Q: The target is a prophage protein from Bacillota, or possibly one domain of it: MLKVNGVVIATPKTFKVTISDLDGESNRNAKGELIRDRIAVKRKLECEWPPLTMAEISAILQAVKDIYFQVEYPDPMEGTMVTKTFYVGDRTSPMYRNNNGNILWEGLSMNFIEK

The starting design is a 69-residue minibinder: SNKSKKLKEEEEELQKEATEILDKLINILNEAIANGNEKDEEVQEKAMKLFEAWVKVQEPLSKVIEAED

Where do they meet?

A: The binder's first helix lies along the target helix bearing M54, S58 and L61. Its second reaches the target's R91 to Y96 stretch and W105. Every structure and outcome here comes from prediction rather than measurement.

Q: The first round is D23L/F51Y. Binder D23, in the first helix, forms a salt bridge with target K65. Binder F51, in the second, rests against target I57, L61, S93, P94 and W105. Would these mutations be expected to raise or lower binding?

A: Lower it, most likely, so the starting design stays. Leucine still touches K65 but cannot pair with its charge. Tyrosine hydrogen-bonds to the target's T92 backbone but leaves I57 and W105. Either loss could be responsible.

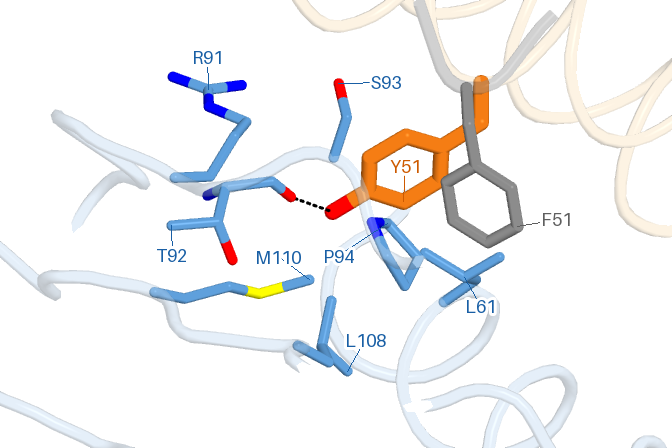
F51Y near target L61, T92 and P94, with the old side chain gray, the new one orange and target residues blue. These views use one predicted model apiece and draw its polar contacts as dashes; only those that persist from model to model count as bonds in the text.

Q: In I33V/M48F/F51L, binder I33 starts against target M54 and A55, M48 against target M95, Y96 and W105, and F51 as before. Does this reduce predicted affinity?

A: No, it stays about level, and nothing is kept. Valine and phenylalanine retain their predecessors' partners, while leucine still reaches target L61, P94 and W105. Swapping one hydrophobic side chain for another seems tolerable here.

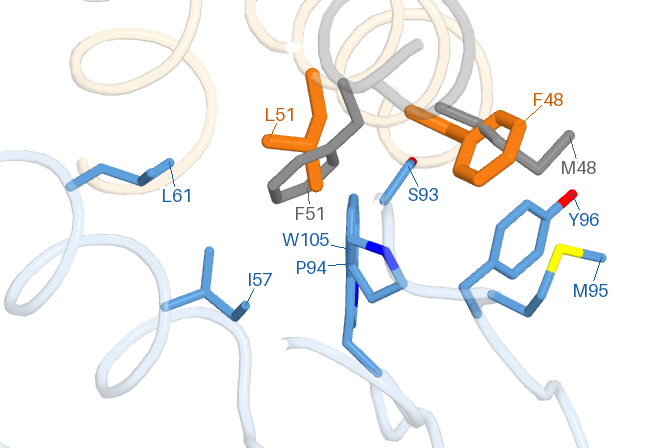
F51L and M48F beside target L61, P94, Y96 and W105.

Q: Both mutations in Q44S/E52R lie in the second helix. Binder Q44 touches target Y96, and E52 grazes target S93. Do they tend to improve or spoil modelled binding?

A: They improve it, making this the best design so far. Serine touches target Y96 and W105, and binder E41 gains contacts with target Y96 and N98. Arginine only brushes target S93 and M95. The smaller serine may let the helix settle closer, though neither mutation is tested alone.

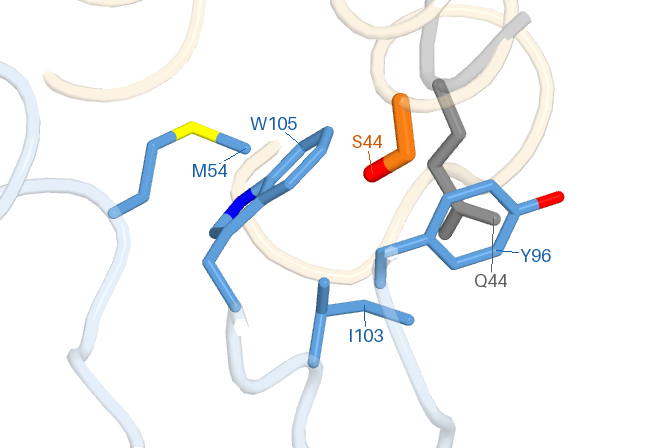
Q44S near target Y96 and W105.

Q: Binder A32, late in the first helix, skims target M54, and M48 lies against target M95, Y96 and W105. Is A32W/M48Y predicted to be affinity-enhancing, affinity-reducing or affinity-neutral?

A: Affinity-reducing in the model, so it is dropped. Tryptophan reaches target M54, Y96, I103 and W105, and tyrosine bonds to the Y96 backbone. However, binder E38, K39 and E41 each lose a contact, suggesting that the added bulk displaces the region linking the helices.

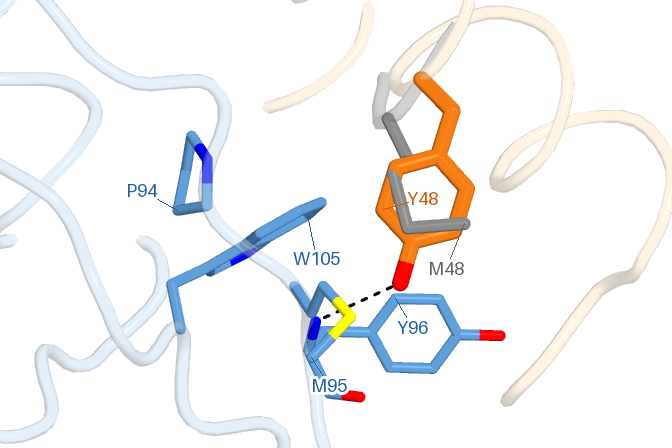
M48Y beside target M95, Y96 and W105.

Q: With L22Q/I33L, binder L22 in the first helix starts on target L61, and I33 on target M54 and A55. Should binding rise or fall against the best design so far?

A: It is predicted to fall, and both are discarded. Glutamine bonds to the backbone of target L61 and V64, while leucine keeps isoleucine's partners. Burying a polar amide may be costly, but the branching change at 33 could also matter.

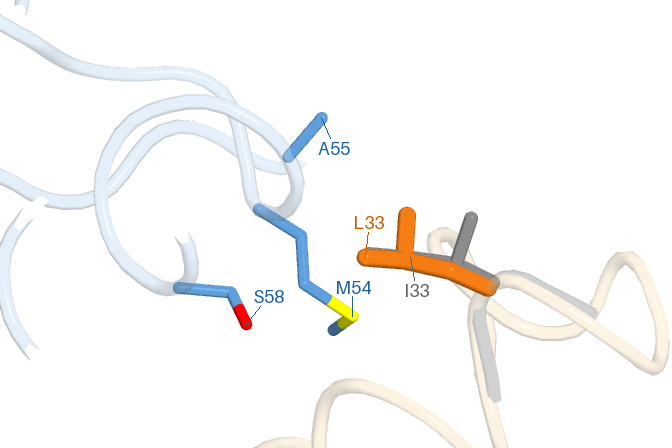
I33L near target M54, A55 and S58.

Q: Next is A47K/R52A. Binder A47, in the second helix, sits against target W105, and R52 brushes target S93 and M95. Does this reduce computed affinity?

A: Yes, sharply, and it is rejected. The binder can no longer be placed with confidence, so there are no reliable contacts to read. Forcing a long, charged lysine against the tryptophan is a plausible cause, although losing arginine may contribute.

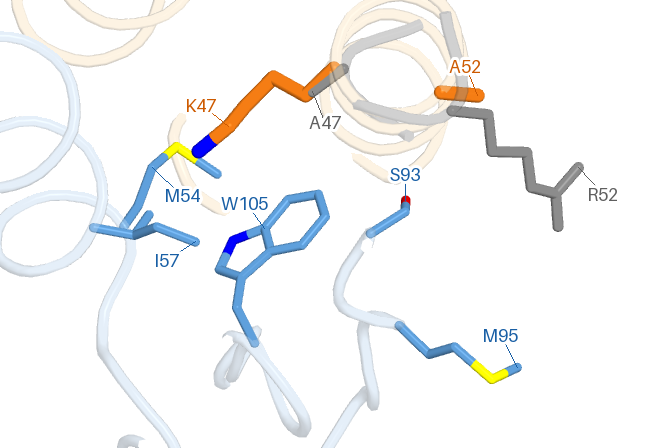
A47K and R52A with target M54, S93, M95 and W105.

Q: I26S/L29S changes the first helix, where binder I26 touches target L61, Q62 and K65, and L29 touches target M54 and S58. Does it improve or spoil modelled binding?

A: It tends to spoil it, so neither carries forward. The serines keep only target Q62 and M54, respectively, and binder N30 loses its hydrogen bond to target S58. Small polar residues probably leave this hydrophobic face underfilled.

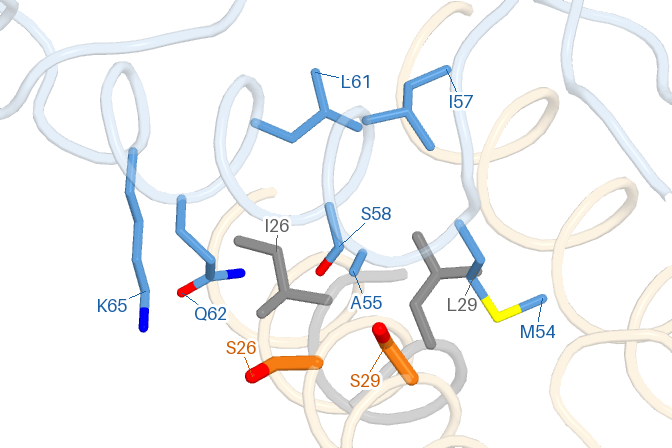
I26S and L29S facing target M54, S58, L61 and Q62.

Q: L29S/V55Q pairs that same leucine mutation with one in the second helix, where binder V55 touches target R91, T92 and S93. Which category is predicted?

A: Affinity-reducing, and it is set aside. Glutamine bonds to target R91 and the T92 backbone, but serine again keeps only target M54, and binder N30's bond disappears. The repeated pattern points toward L29S without clearing V55Q.

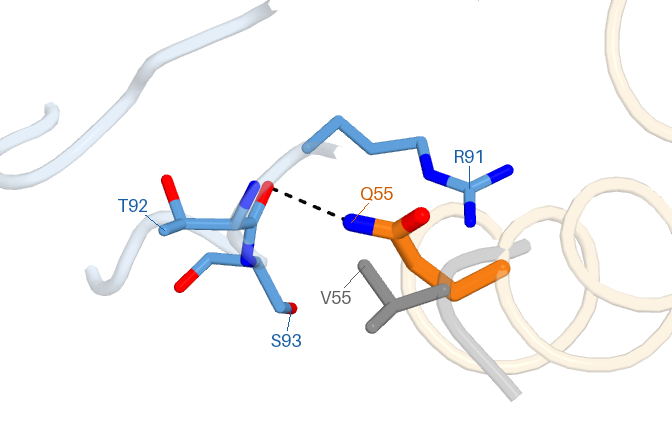
V55Q beside target R91, T92 and S93.

Q: For I33A/S62Q/D69Q, binder I33 touches target M54 and A55, S62 in the second helix grazes target D90, and terminal D69 has no stable partner. Is binding expected to go up or down?

A: Up, most likely, and all three join the best design so far. Alanine keeps only target A55, while binder L29 gains target I57. Binder Q62 reaches target G89, and Q69 brushes target K42, Y68, Y87 and K115. Trimming one spot and extending another may seat the helices better, but the credit cannot be divided.

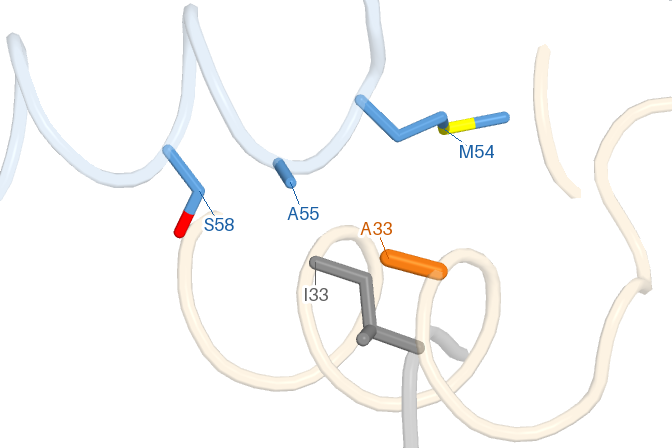
I33A near target M54, A55 and S58.

Q: Now Q15H/V55N. Binder Q15, in the first helix, bonds to the target's K65 backbone and touches its I67, while V55 rests on target R91 and S93. Does this reduce predicted affinity?

A: No, it raises it, and both are kept. Histidine preserves glutamine's contacts. Asparagine bonds to target S93 and the T92 backbone, and its own backbone bonds to R91. A short polar side chain seems suited to this loop, though histidine may also help.

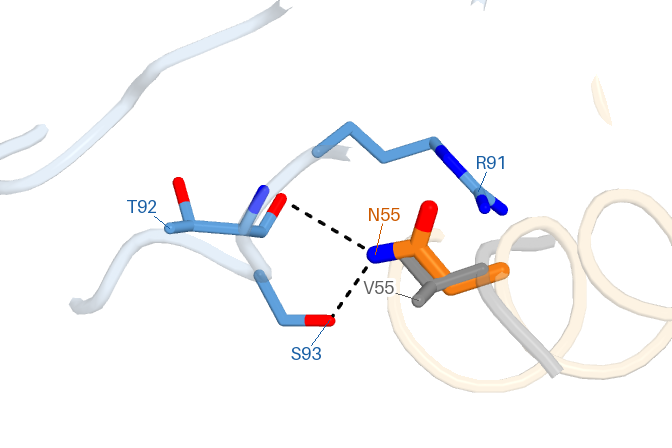
V55N against target R91, T92 and S93.

Q: In L22A/S44L, binder L22 starts against target L61 and K65, and S44 against target Y96. Is modelled binding improved or spoiled?

A: Seemingly neither, so the best design so far stands. Alanine only grazes K65, while leucine adds target I103. A loss and a gain may cancel, or both positions may be forgiving.

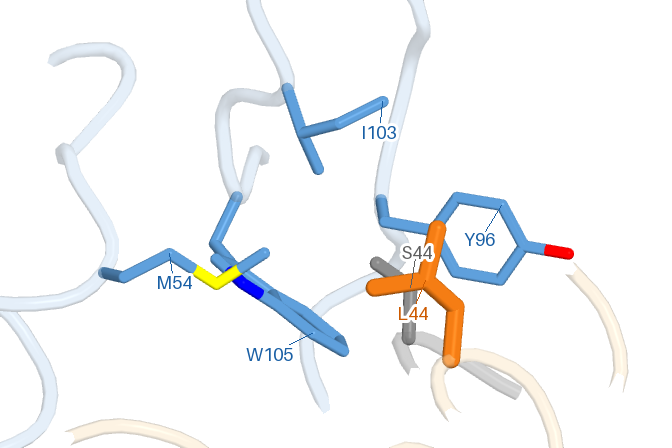
S44L near target Y96 and I103.

Q: Binder E38, in the connecting loop, skims target M54 and I103. Binder S44 and E45 touch target Y96, the latter with a hydrogen bond. How is E38N/S44A/E45M classed?

A: Affinity-neutral by prediction, and it is not adopted. Asparagine makes a backbone-to-backbone bond with I103, and alanine touches target Y96, I103 and W105. Methionine gives up the bond to Y96, perhaps offsetting those gains.

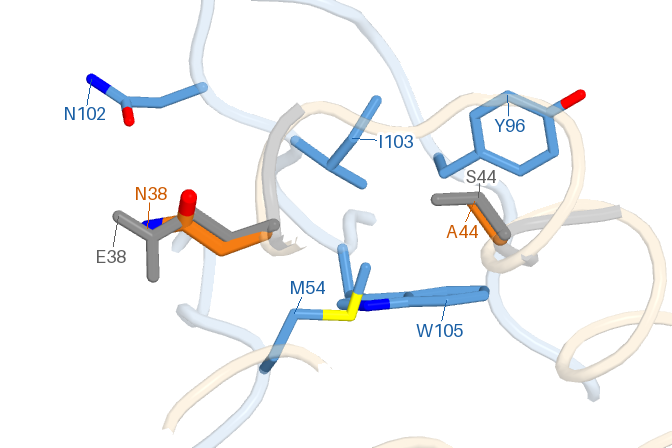
S44A and E38N near target Y96, I103 and W105.

Q: For S44L/Q58M, binder S44 touches target Y96, and Q58 in the second helix touches target R91. Would binding be expected to rise or fall?

A: Probably neither, so both are left out. Leucine adds target I103 and methionine adds target V88, but the extra hydrophobic contact brings no evident benefit.

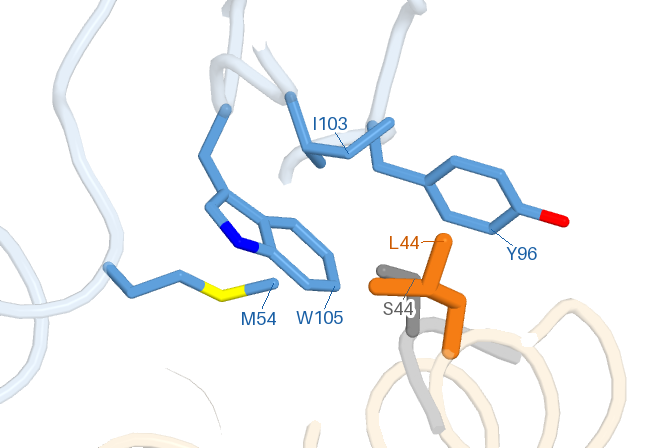
S44L beside target Y96, I103 and W105.

Q: L22A/E38Q replaces the binder leucine on target L61 and K65 and the glutamate skimming target M54 and I103. Does computed affinity drop?

A: No, it holds, and the pair goes no further. Alanine grazes K65, and glutamine finds no lasting partner. As with the earlier L22A, binder I26 gains K65 and binder W54 gains target V64, so neighbours may compensate.

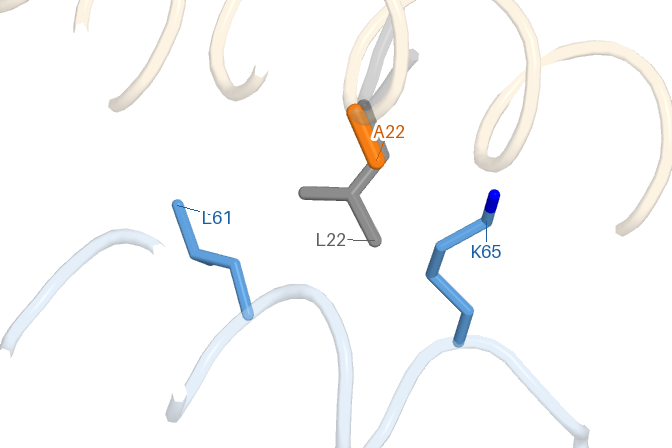
L22A near target L61 and K65.

Q: N2L/N27R changes two first-helix asparagines without stable target contacts. Does it help or hurt predicted binding?

A: It appears to do neither and is not kept. The new residues also lack steady partners, which probably explains why.

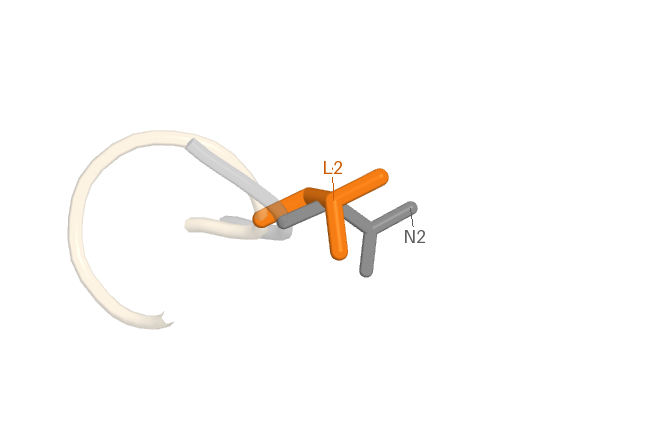
N2L, with no target residue close enough to draw.

Q: In E38Q/A47I, binder E38 starts by skimming target M54 and I103, and A47 sits on target W105. What is the predicted category?

A: Affinity-neutral, so it is passed over. Glutamine brushes target G101 and I103. Isoleucine touches M54 and W105, while binder L29 loses W105. Position 47 apparently has room for a larger hydrophobic residue, so charge or length may have been lysine's problem.

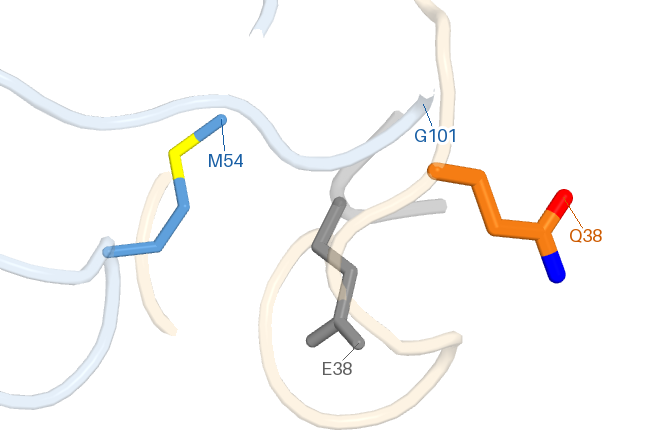
E38Q near target M54 and G101.

Q: V43T/M48A/Q58M lies in the second helix. Binder V43 has no steady partner, M48 touches target M95, Y96 and W105, and Q58 touches target R91. Is binding expected to be higher or lower?

A: Likely about the same, and none is retained. Threonine makes no stable contact, methionine keeps R91, and alanine loses only M95. A large side chain at 48 appears dispensable.

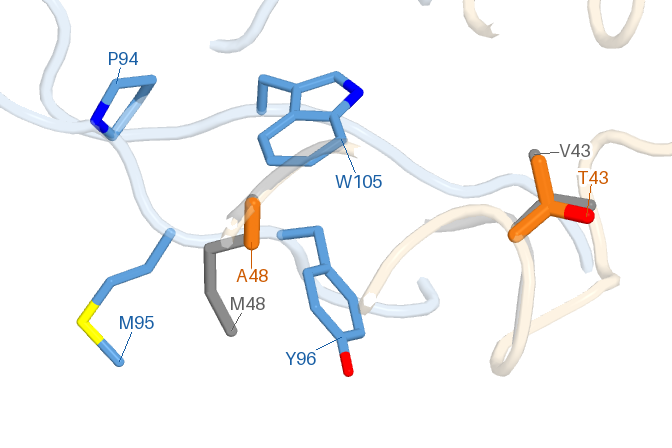
M48A and V43T with target M95, Y96 and W105.

Q: For D23E/R52K/Q58R, binder D23 pairs with target K65, R52 brushes target S93 and M95, and Q58 touches target R91. Does modelled affinity decline?

A: No, it barely moves, so the design stays as is. Glutamate preserves the salt bridge, and lysine grazes S93. Arginine bonds to the target's V88 backbone, though its positive charge beside R91 may cancel that benefit.

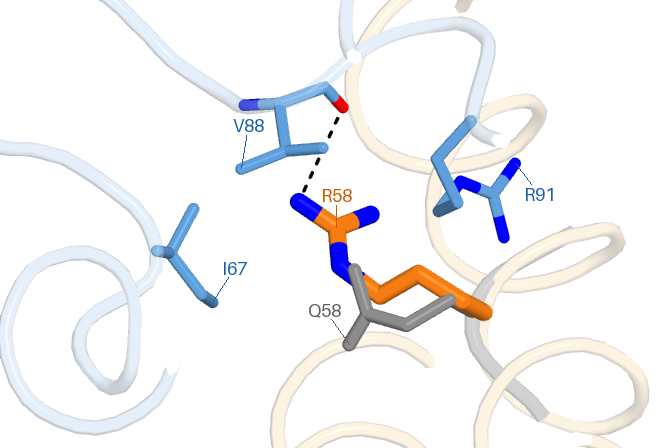
Q58R near target V88 and R91.

Q: In E38Q/S44L/N55S, binder E38 skims target M54 and I103, S44 touches target Y96, and N55 bonds to target R91, T92 and S93. Is predicted binding improved or spoiled?

A: Neither, it seems, and these are not kept. Glutamine has the same faint contacts, and leucine adds I103. Serine loses T92 and S93 but gains a bond to R91, suggesting that asparagine's exact network is not essential.

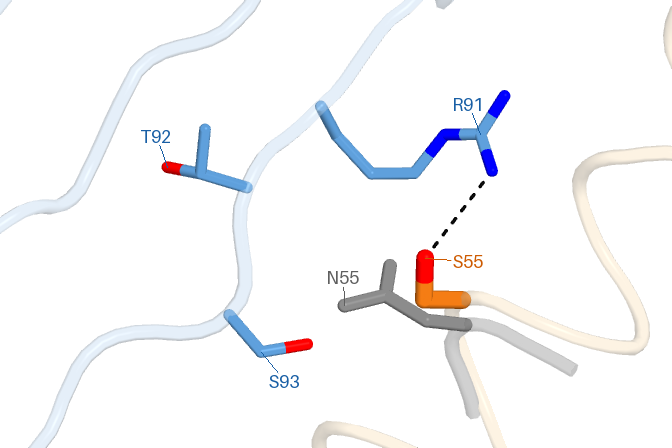
N55S beside target R91, T92 and S93.

Q: Which design is best overall?

A: The one carrying Q15H/I33A/Q44S/E52R/V55N/S62Q/D69Q, with a confidently modelled interface and far better predicted binding than the start: SNKSKKLKEEEEELHKEATEILDKLINILNEAAANGNEKDEEVSEKAMKLFRAWNKVQEPLQKVIEAEQ

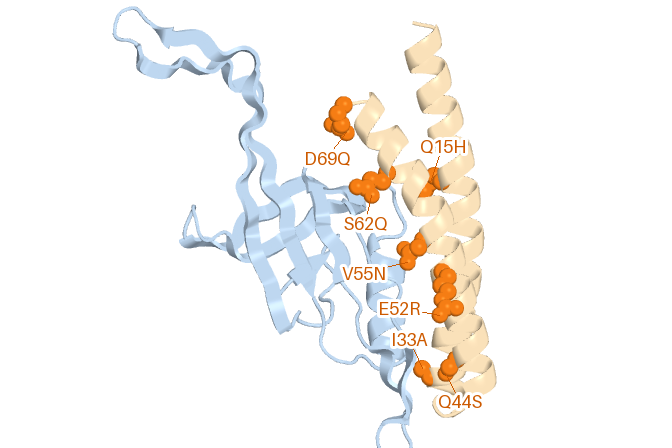
The whole final complex, with the target pale blue, the binder pale orange and side chains that differ from the start as orange spheres.

Q: What does this target want from a binder?

A: The predictions favor a hydrophobic centre, with binder I26 and L29 against the target's M54 to Q62 helix, phenylalanine or leucine at 51, and alanine or isoleucine at 47 facing target W105. Binder W54 lies on target L61, R91 and M110, though it is never varied.

Around that centre, they favor a short polar residue at 55 for the target's R91 loop and an acid at 23 for target K65. Alanine at 33 and glutamines at 62 and 69 do well together. Positions 38, 44 and 58 accept several side chains.

Since these mutations come in groups, the cautions are inferences. The predictions argue most strongly against A47K with R52A, and also against serines at 26 and 29, glutamine at 22, tyrosine at 51, and added bulk at 32 and 48 together. New hydrogen bonds do not reliably make up for disturbed packing.